Side-chain changes in a nanobody against ribosomal protein uL22c

The target was large ribosomal subunit protein uL22c: MILSLNSPNVAVPTAKYIRMSPSKIQRVLNQIRGKSYKESLMILEFMPYAACKPVLQAVQSAGANAQHNKGINKNDLVVSLASVDNGPVLRRFRPRAQGRGFKIQKFTSHIRIGVQKQVNF

The starting binder was a nanobody (VHH): QLQLVESGGGLVQAGGSMRLSCAASGSVSDYIMGWHRQAPGKQRELVAAIFSDSIYYDDSVKGRFTISRDNTKNTVYLQMNSLKVEDTAVYYCARKALVSDDRIYWGQGTQVTVSS

A model of the two together, with the target as the first chain:
């Protein structure tokens, strides 16, 4: 049981320009917020949503950063921050055979995953 | 090659109970083991998973379903209580190593039908 989540985050990578709507990502993030690193990986590996892949990569990056940069065992980490923001709208022009083109909008998202050392009292 | 064989499914009345078993031909102790389900016309969804001392339940089954395992028998269980008609689905056992590029091994599935 995690007894405190107010410790400073030790790694907070951002995954930018994910070609997926924020709402699809948000439902995955809600499942892992407050979970241990191991629980989060378990959930993300098994959930059948496309958004799990970019979120999993972000969680793994946060764990690797905490281990490499601070020497913290991944098994001691908890996902303390899990958020998604709107990214830039990518605009494309698609020519048509009849001479007129139209714009296509592709939405992007930015994912932030923060981890902190689990504290036991 | 790893084989996962589910058993214990069948027909049950709403409010009833049922226990599913998943016999693995190999170890379950160091893997993510889980149960997924797929109702007709719907996507397969994760129901419960167990890894080491960590357990996950989907919100729709929390408090009603219990996942457990017996590492000596290489078997995983799903105890399902207070069953509802919406729990009707094919239930699949799955195993995955905790590595992002490892494959998921699936059982053949066992039908659970909850009648009102």
């Amino acid at each position: 049981m995690i007894l405190s989540l107010n410790s400073p985050n030790v790694a907070v990578p951002t995954a930018k320009y994910i070609r997926m709507s924020p709402s699809k990502i948000q439902r995955v993030l809600n499942q892992i917020r407050g979970k241990s690193y191991k629980e989060s990986l378990m959930i993300l590996e098994f959930m059948p949503y496309a958004a799990c892949k970019p979120v999993l990569q972000a969680v793994q990056s946060a764990g690797a950063n905490a281990q490499h940069n601070k020497g913290i065992n991944k098994n001691d980490l908890v996902v303390s921050l899990a958020s998604v923001d709107n990214g830039p709208v990518l605009r494309r022009f698609r020519p048509r055979a009849q001479g007129r083109g139209f714009k296509i909008q592709k939405f992007t998202s930015h994912i932030r995953i923060g981890v902190q050392k689990q504290v036991n009292f | 090659q790893l084989q996962l064989v589910e058993s214990g499914g069948g027909l049950v009345q709403a409010g009833g109970s049922m226990r599913l078993s998943c016999a693995a031909s190999g170890s379950v102790s160091d893997y993510i083991m889980g149960w997924h389900r797929q109702a007709p016309g719907k996507q397969r969804e994760l129901v419960a998973a167990i890894f080491s001392d960590s357990i996950y339940y989907d919100d729709s089954v929390k408090g009603r379903f219990t996942i457990s395992r017996d590492n000596t028998k290489n078997t995983v269980y799903l105890q399902m209580n207070s069953l509802k008609v919406e729990d009707t689905a094919v239930y699949y056992c799955a195993r995955k190593a905790l590595v992002s590029d490892d494959r998921i091994y699936w059982g053949q599935g066992t039908q659970v039908t909850v009648s009102s």

The site was a mostly helical patch on the target, with hydrophobic L41, M42, I43 and F46 lying among polar Q31, K38, E39 and E45. In the starting model, the binder surrounded target F46 with I32, H36, L46, A49, A94, K96 and I104, drawing on its framework and all three CDR loops. CDR2 also covered target K38 and M42, while CDR3 reached target L41 and E45. Residues are numbered sequentially along each chain, not by an antibody scheme.

All structures and binding outcomes here were computed, not measured. Each variant was built on the running best, initially the starting nanobody, and compared with it.

1. F51I in CDR2 and S100T in CDR3 together left predicted affinity about the same, and neither was kept. Binder F51 had rested against target K38 and M42, whereas the smaller isoleucine met target I43 instead. Binder S100 had only grazed target E45, and threonine found no consistent partner. Binder I32 also lost its contact with target E45. The new hydrophobic contact may have compensated for what was given up.

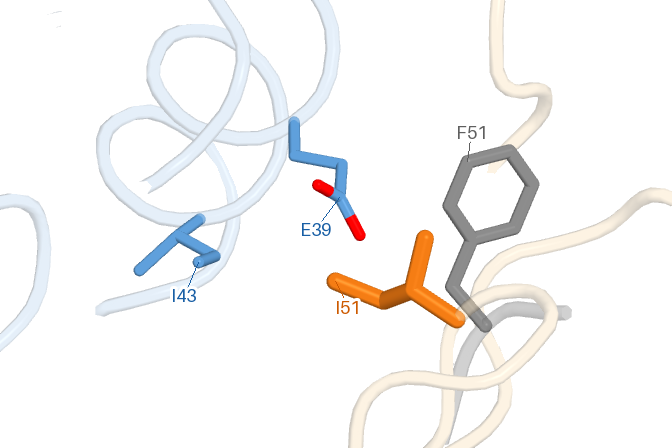
F51I near target E39 and I43, with the old binder superimposed on the new pose, the old side chain in gray, the new one in orange and target residues in blue. In every panel, a dashed line is a polar contact in that particular model; only those that persist from model to model count as bonds in the text.

2. A49V in CDR2 was predicted to weaken binding, so alanine stayed. Its methyl group had sat against target M42 and F46, in the hydrophobic middle of the site. The valine variant could not be placed reliably on the target, leaving its contacts unknown. A reasonable inference is that a branched side chain was awkward in a space that alanine already filled well.

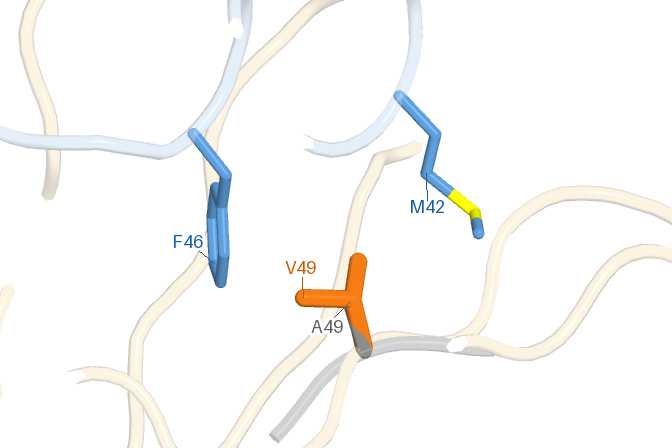
A49V in the binder, shown with target M42 and F46.

3. With Y56E in CDR2 and K96L in CDR3, the binder underperformed in silico, and both changes were dropped. Binder Y56 had hydrogen-bonded to target Q31 and leaned on target I43. Binder K96 had formed a salt bridge with target E45 while lying against target F46. Each original residue thus combined polar and nonpolar roles, which glutamate and leucine would struggle to reproduce. No dependable pose emerged, however, and the loss could not be assigned to either change alone.

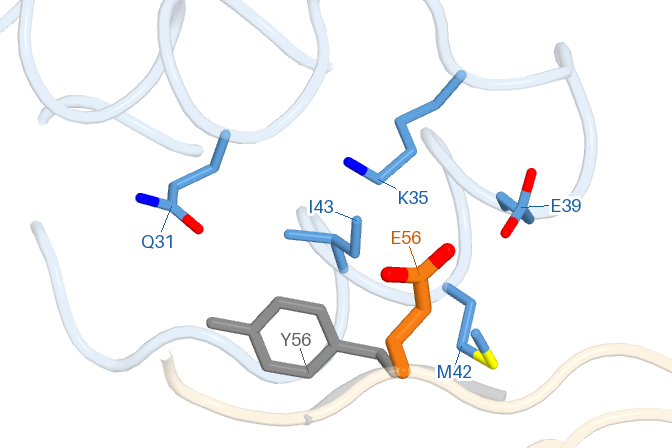
Y56E with target Q31, K35, E39, M42 and I43, the variant superimposed on the earlier design's pose.

4. I50N in CDR2 and V99G in CDR3 were together predicted to strengthen binding, and this variant became the running best. Binder position 50 only brushed target M42 before and after. At position 99, valine's marginal contact with target E45 gave way to a hydrogen bond from the glycine backbone. Binder K96 stopped packing against that glutamate but kept its salt bridge. Glycine allows backbone angles that valine resists and may have let the loop turn toward the target, though the two changes were not separated here.

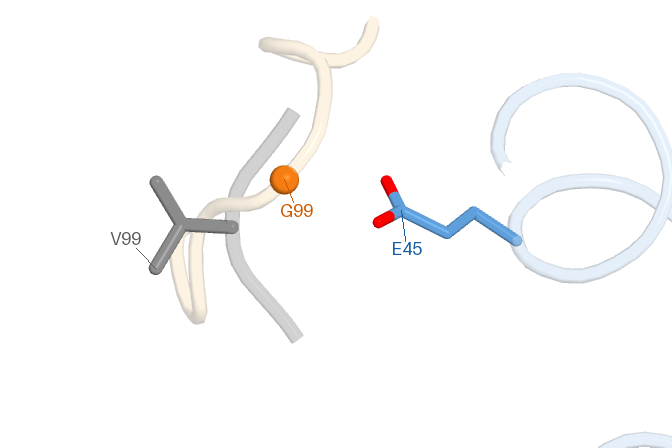
V99G in the binder beside target E45.

5. A97R in CDR3 raised predicted affinity and was carried forward. The contacts did not explain why: alanine and arginine both made only glancing contact with target E45. A positive charge in the vicinity of that glutamate might have helped, as might an effect on the loop's shape, but no new salt bridge appeared.

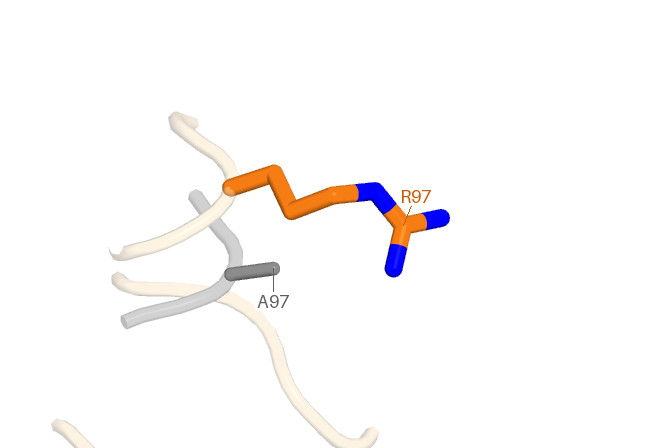
A97R in the binder, with no target residue near enough to be drawn.

6. G34T in CDR1 was expected to reduce affinity sharply and was not kept. Binder G34 had lain just at the edge of contact with target F46, and the threonine variant gave no trustworthy pose. Glycine probably served by leaving room, either for the target's ring or for the binder residues around it. A position can matter even when it contributes almost no contact.

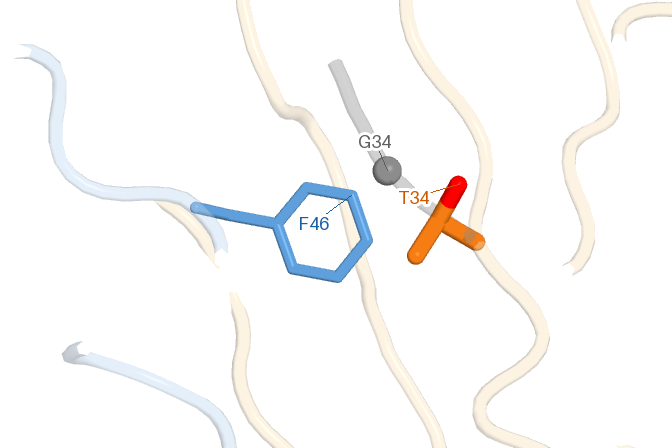
G34T in the binder next to target F46.

7. A94I, at the base of CDR3, was predicted to be very harmful, so the running best stood. Binder A94 had been in direct contact with target F46. With isoleucine, the complex could not be modelled with confidence. Since the replacement was also hydrophobic, size and shape were the likely trouble: the larger side chain may have occupied space that the target's ring needed.

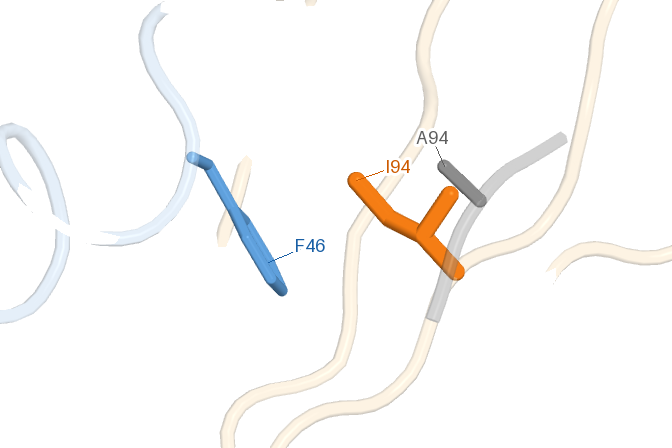
A94I in the binder, shown with target F46.

8. A49I in CDR2 lowered predicted affinity and was discarded. Isoleucine kept alanine's contacts with target M42 and F46 and also reached target I43. Elsewhere, binder Y56 met target K35 and binder W106 met target P48, while binder I32 lost target M42. The added contacts did not amount to a better fit. Taken with A49V, this suggested that extra bulk here disturbed how the binder sat on the helix.

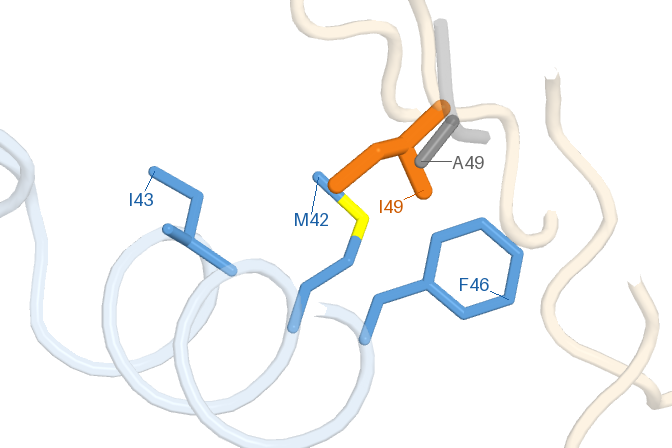
A49I in the binder among target M42, I43 and F46.

9. The CDR2 pair N50P and S52G underperformed in silico and was not retained. Proline lost the faint contact that binder N50 had with target M42. Glycine gave up the hydrogen bond from binder S52 to target K38 and only skimmed target M42. Target K38 also lost its contacts with binder F51 and D53, and binder A49 parted from target M42. Meanwhile, binder F51 gained target I43 and F46, and binder S54 hydrogen-bonded to target E39. Proline restricts a backbone and glycine loosens it, so either could have driven this rearrangement.

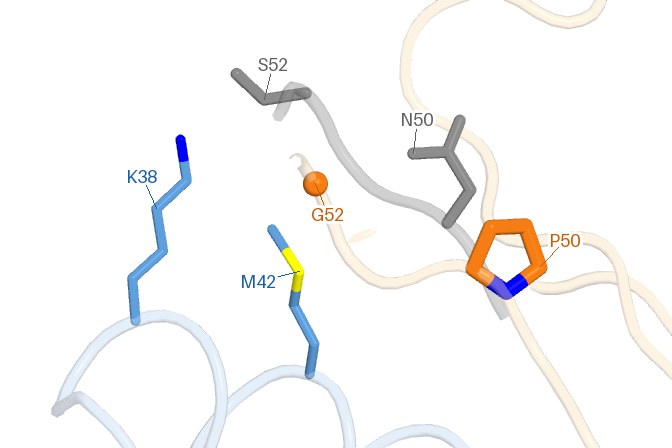
S52G and N50P in the binder, with target K38 and M42.

10. F51Q and S54N, both in CDR2, were predicted to be harmless as a pair, and the running best was unchanged. Glutamine held on to target M42 but lacked phenylalanine's contact with target K38. Asparagine kept serine's contact with target M42 and added target E39. The salt bridge from binder D53 to target K38 disappeared. Gains and losses may have cancelled, but in this setting an aromatic ring at binder position 51 was not essential.

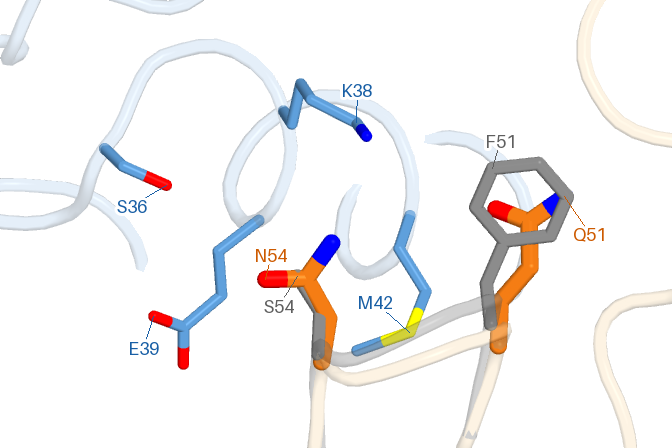
S54N and F51Q in the binder, with target S36, K38, E39 and M42.

11. I55T in CDR2 with G99D in CDR3 was predicted to weaken binding, and neither went forward. Binder position 55 remained on the fringe of target E39 and M42. Aspartate at 99 preserved the backbone hydrogen bond to target E45, touched target L41 and hydrogen-bonded to target Q60, but it also put a negative charge close to that glutamate. Repulsion or lost glycine flexibility could have outweighed the new contacts, although a cost from I55T could not be excluded.

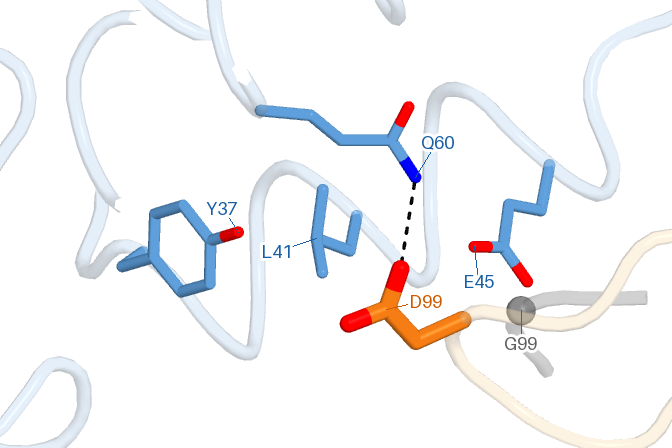
G99D in the binder, with target Y37, L41, E45 and Q60.

12. S54L in CDR2 was expected to enhance affinity and joined the running best. Serine had contacted only target M42, whereas leucine spread across target K38, E39 and M42. Lysine and glutamate have hydrocarbon stems beneath their charged tips, so leucine plausibly extended the nonpolar packing around the methionine. The predicted gain came despite the loss of the salt bridge between binder D53 and target K38.

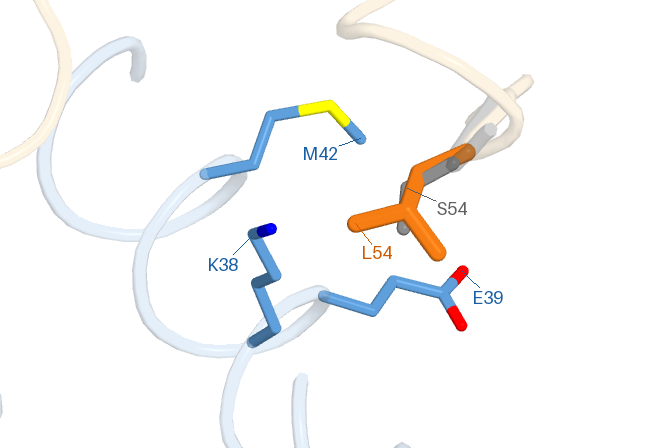
S54L in the binder against target K38, E39 and M42.

13. With A94D in CDR3, predicted affinity fell steeply, and alanine was retained. Aspartate still lay against target F46, as alanine had, so the partner was the same but the chemistry was very different. Burying a carboxylate beside a phenyl ring costs it water without supplying a countercharge. Alongside A94I, this pointed to a position that needed to be both small and nonpolar.

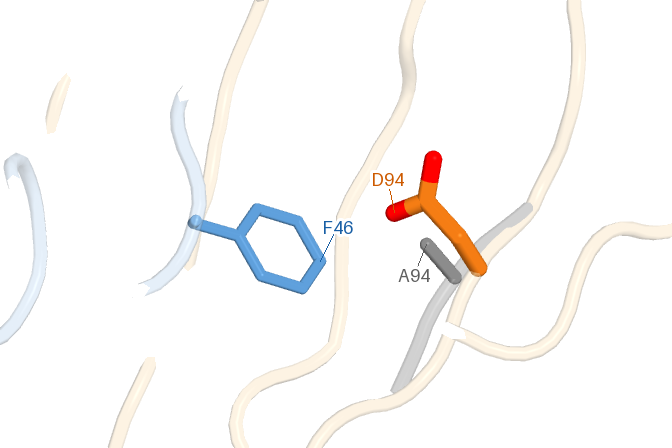
A94D in the binder beside target F46.

14. N50L in CDR2 made no appreciable difference to predicted binding and was not adopted. Leucine, like asparagine, made only passing contact with target M42. Greater hydrophobicity presumably offered little at a position so weakly engaged with the target.

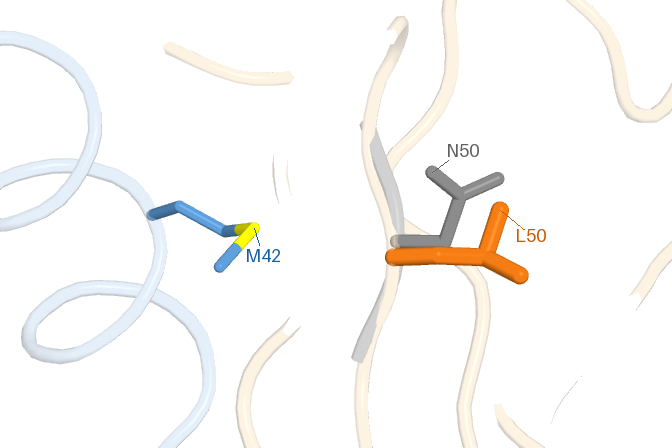
N50L in the binder, shown with target M42.

15. N50I and F51Y in CDR2 performed about as well in silico as the running best, which stayed in place. Tyrosine covered target K38 and M42 just as phenylalanine had, and binder position 50 remained barely in reach of target M42. Restoring the original isoleucine at no evident cost hinted that V99G mattered more in variant 4, though the accompanying F51Y kept this from being a clean test.

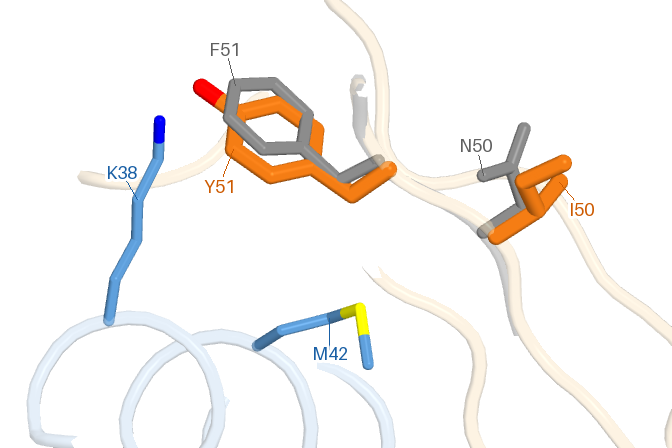
F51Y and N50I in the binder, with target K38 and M42.

16. A94V and K96Y in CDR3 were predicted to weaken binding greatly, and both were rejected. Binder A94 and K96 had each contacted target F46, with the lysine also pairing with target E45. The variant had no reliable pose to inspect. Valine added bulk where other replacements had fared badly, and tyrosine could not form the salt bridge, so either or both may have been responsible.

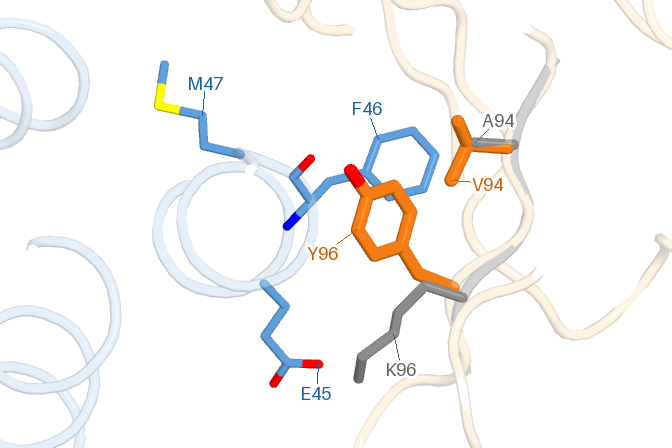
K96Y and A94V with target E45, F46 and M47, the variant superimposed on the earlier design's pose.

17. S100F in CDR3 was predicted to be harmless but no help, so serine stayed. Both side chains merely grazed target E45. The large ring apparently found neither an obstacle nor a useful surface, consistent with the tolerance of threonine here in variant 1.

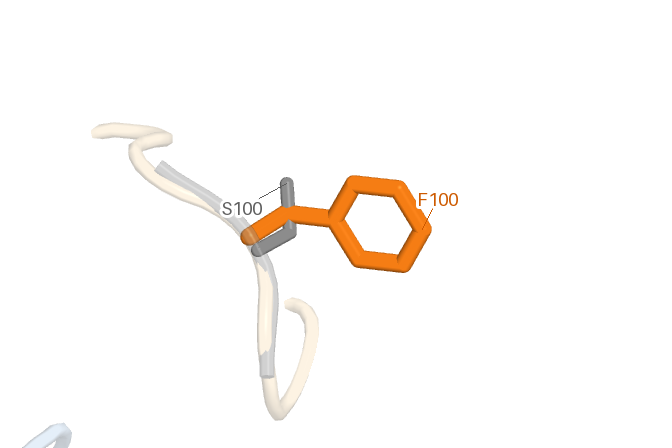
S100F in the binder, with no target residue close enough to show.

18. D101P and D102E in CDR3 left predicted affinity essentially level and were not carried forward. Neither binder position had a lasting contact with the target before or after. This stretch probably lay outside the interface, which would explain why even proline was accommodated.

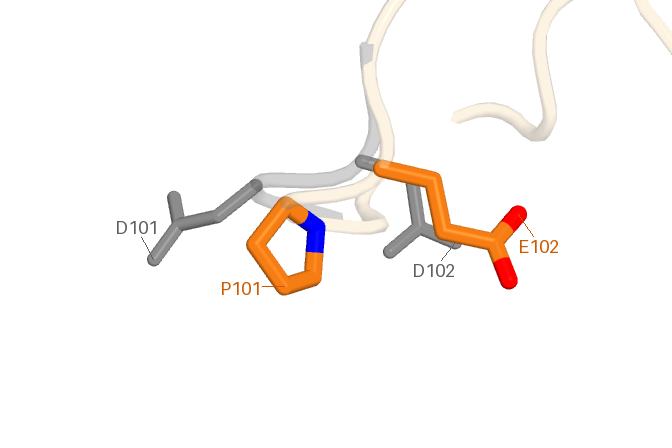
D101P and D102E in the binder, with no target residue within drawing range.

The best design overall was variant 12, carrying I50N, S54L, A97R and V99G: QLQLVESGGGLVQAGGSMRLSCAASGSVSDYIMGWHRQAPGKQRELVAANFSDLIYYDDSVKGRFTISRDNTKNTVYLQMNSLKVEDTAVYYCARKRLGSDDRIYWGQGTQVTVSS

It far outperformed the starting nanobody in silico, and its interface was modelled with moderate confidence. Target F46 remained enclosed, with binder L54 on the CDR2 side of the site and the binder G99 backbone on the CDR3 side. The framework took part too: binder Q43 hydrogen-bonded to target R27, binder L46 touched target M47, and binder H36 and W106 lay against target P48.

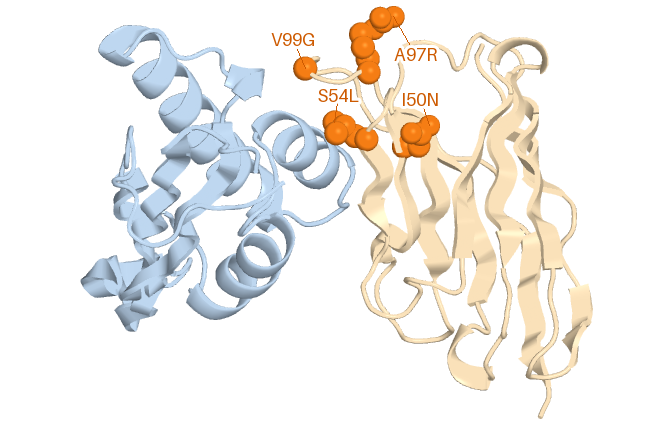
The whole final complex, with the target in pale blue, the binder in pale orange and side chains that differ from the start as orange spheres.

For this target, the predictions favored above all a close-fitting pocket for its F46, with small binder residues G34, A49 and A94 apparently leaving room for the ring. Binder I32, H36, L46 and I104 completed that pocket, and H36 also hydrogen-bonded to the target backbone there, although none of these was varied. Around target K38, E39 and M42, the predictions favored leucine over serine at binder position 54, even without the neighboring salt bridge. Near target E45, they favored arginine at binder position 97 and supported keeping a positive K96 and a flexible G99. Binder Y56 suited target Q31 and I43 by offering both a hydroxyl and a ring. The evidence for binder positions 56, 96 and 99 came only from paired changes.

The predictions argued against added bulk at binder positions 34, 49 and 94, and against negative charge at 94. Less certainly, they also disfavored an acidic residue close to target E45 and the proline and glycine combination in CDR2. Binder positions 51 and 100 to 102 accepted the replacements tried, and position 50 accepted isoleucine, asparagine or leucine, making these the places where the models allowed most freedom.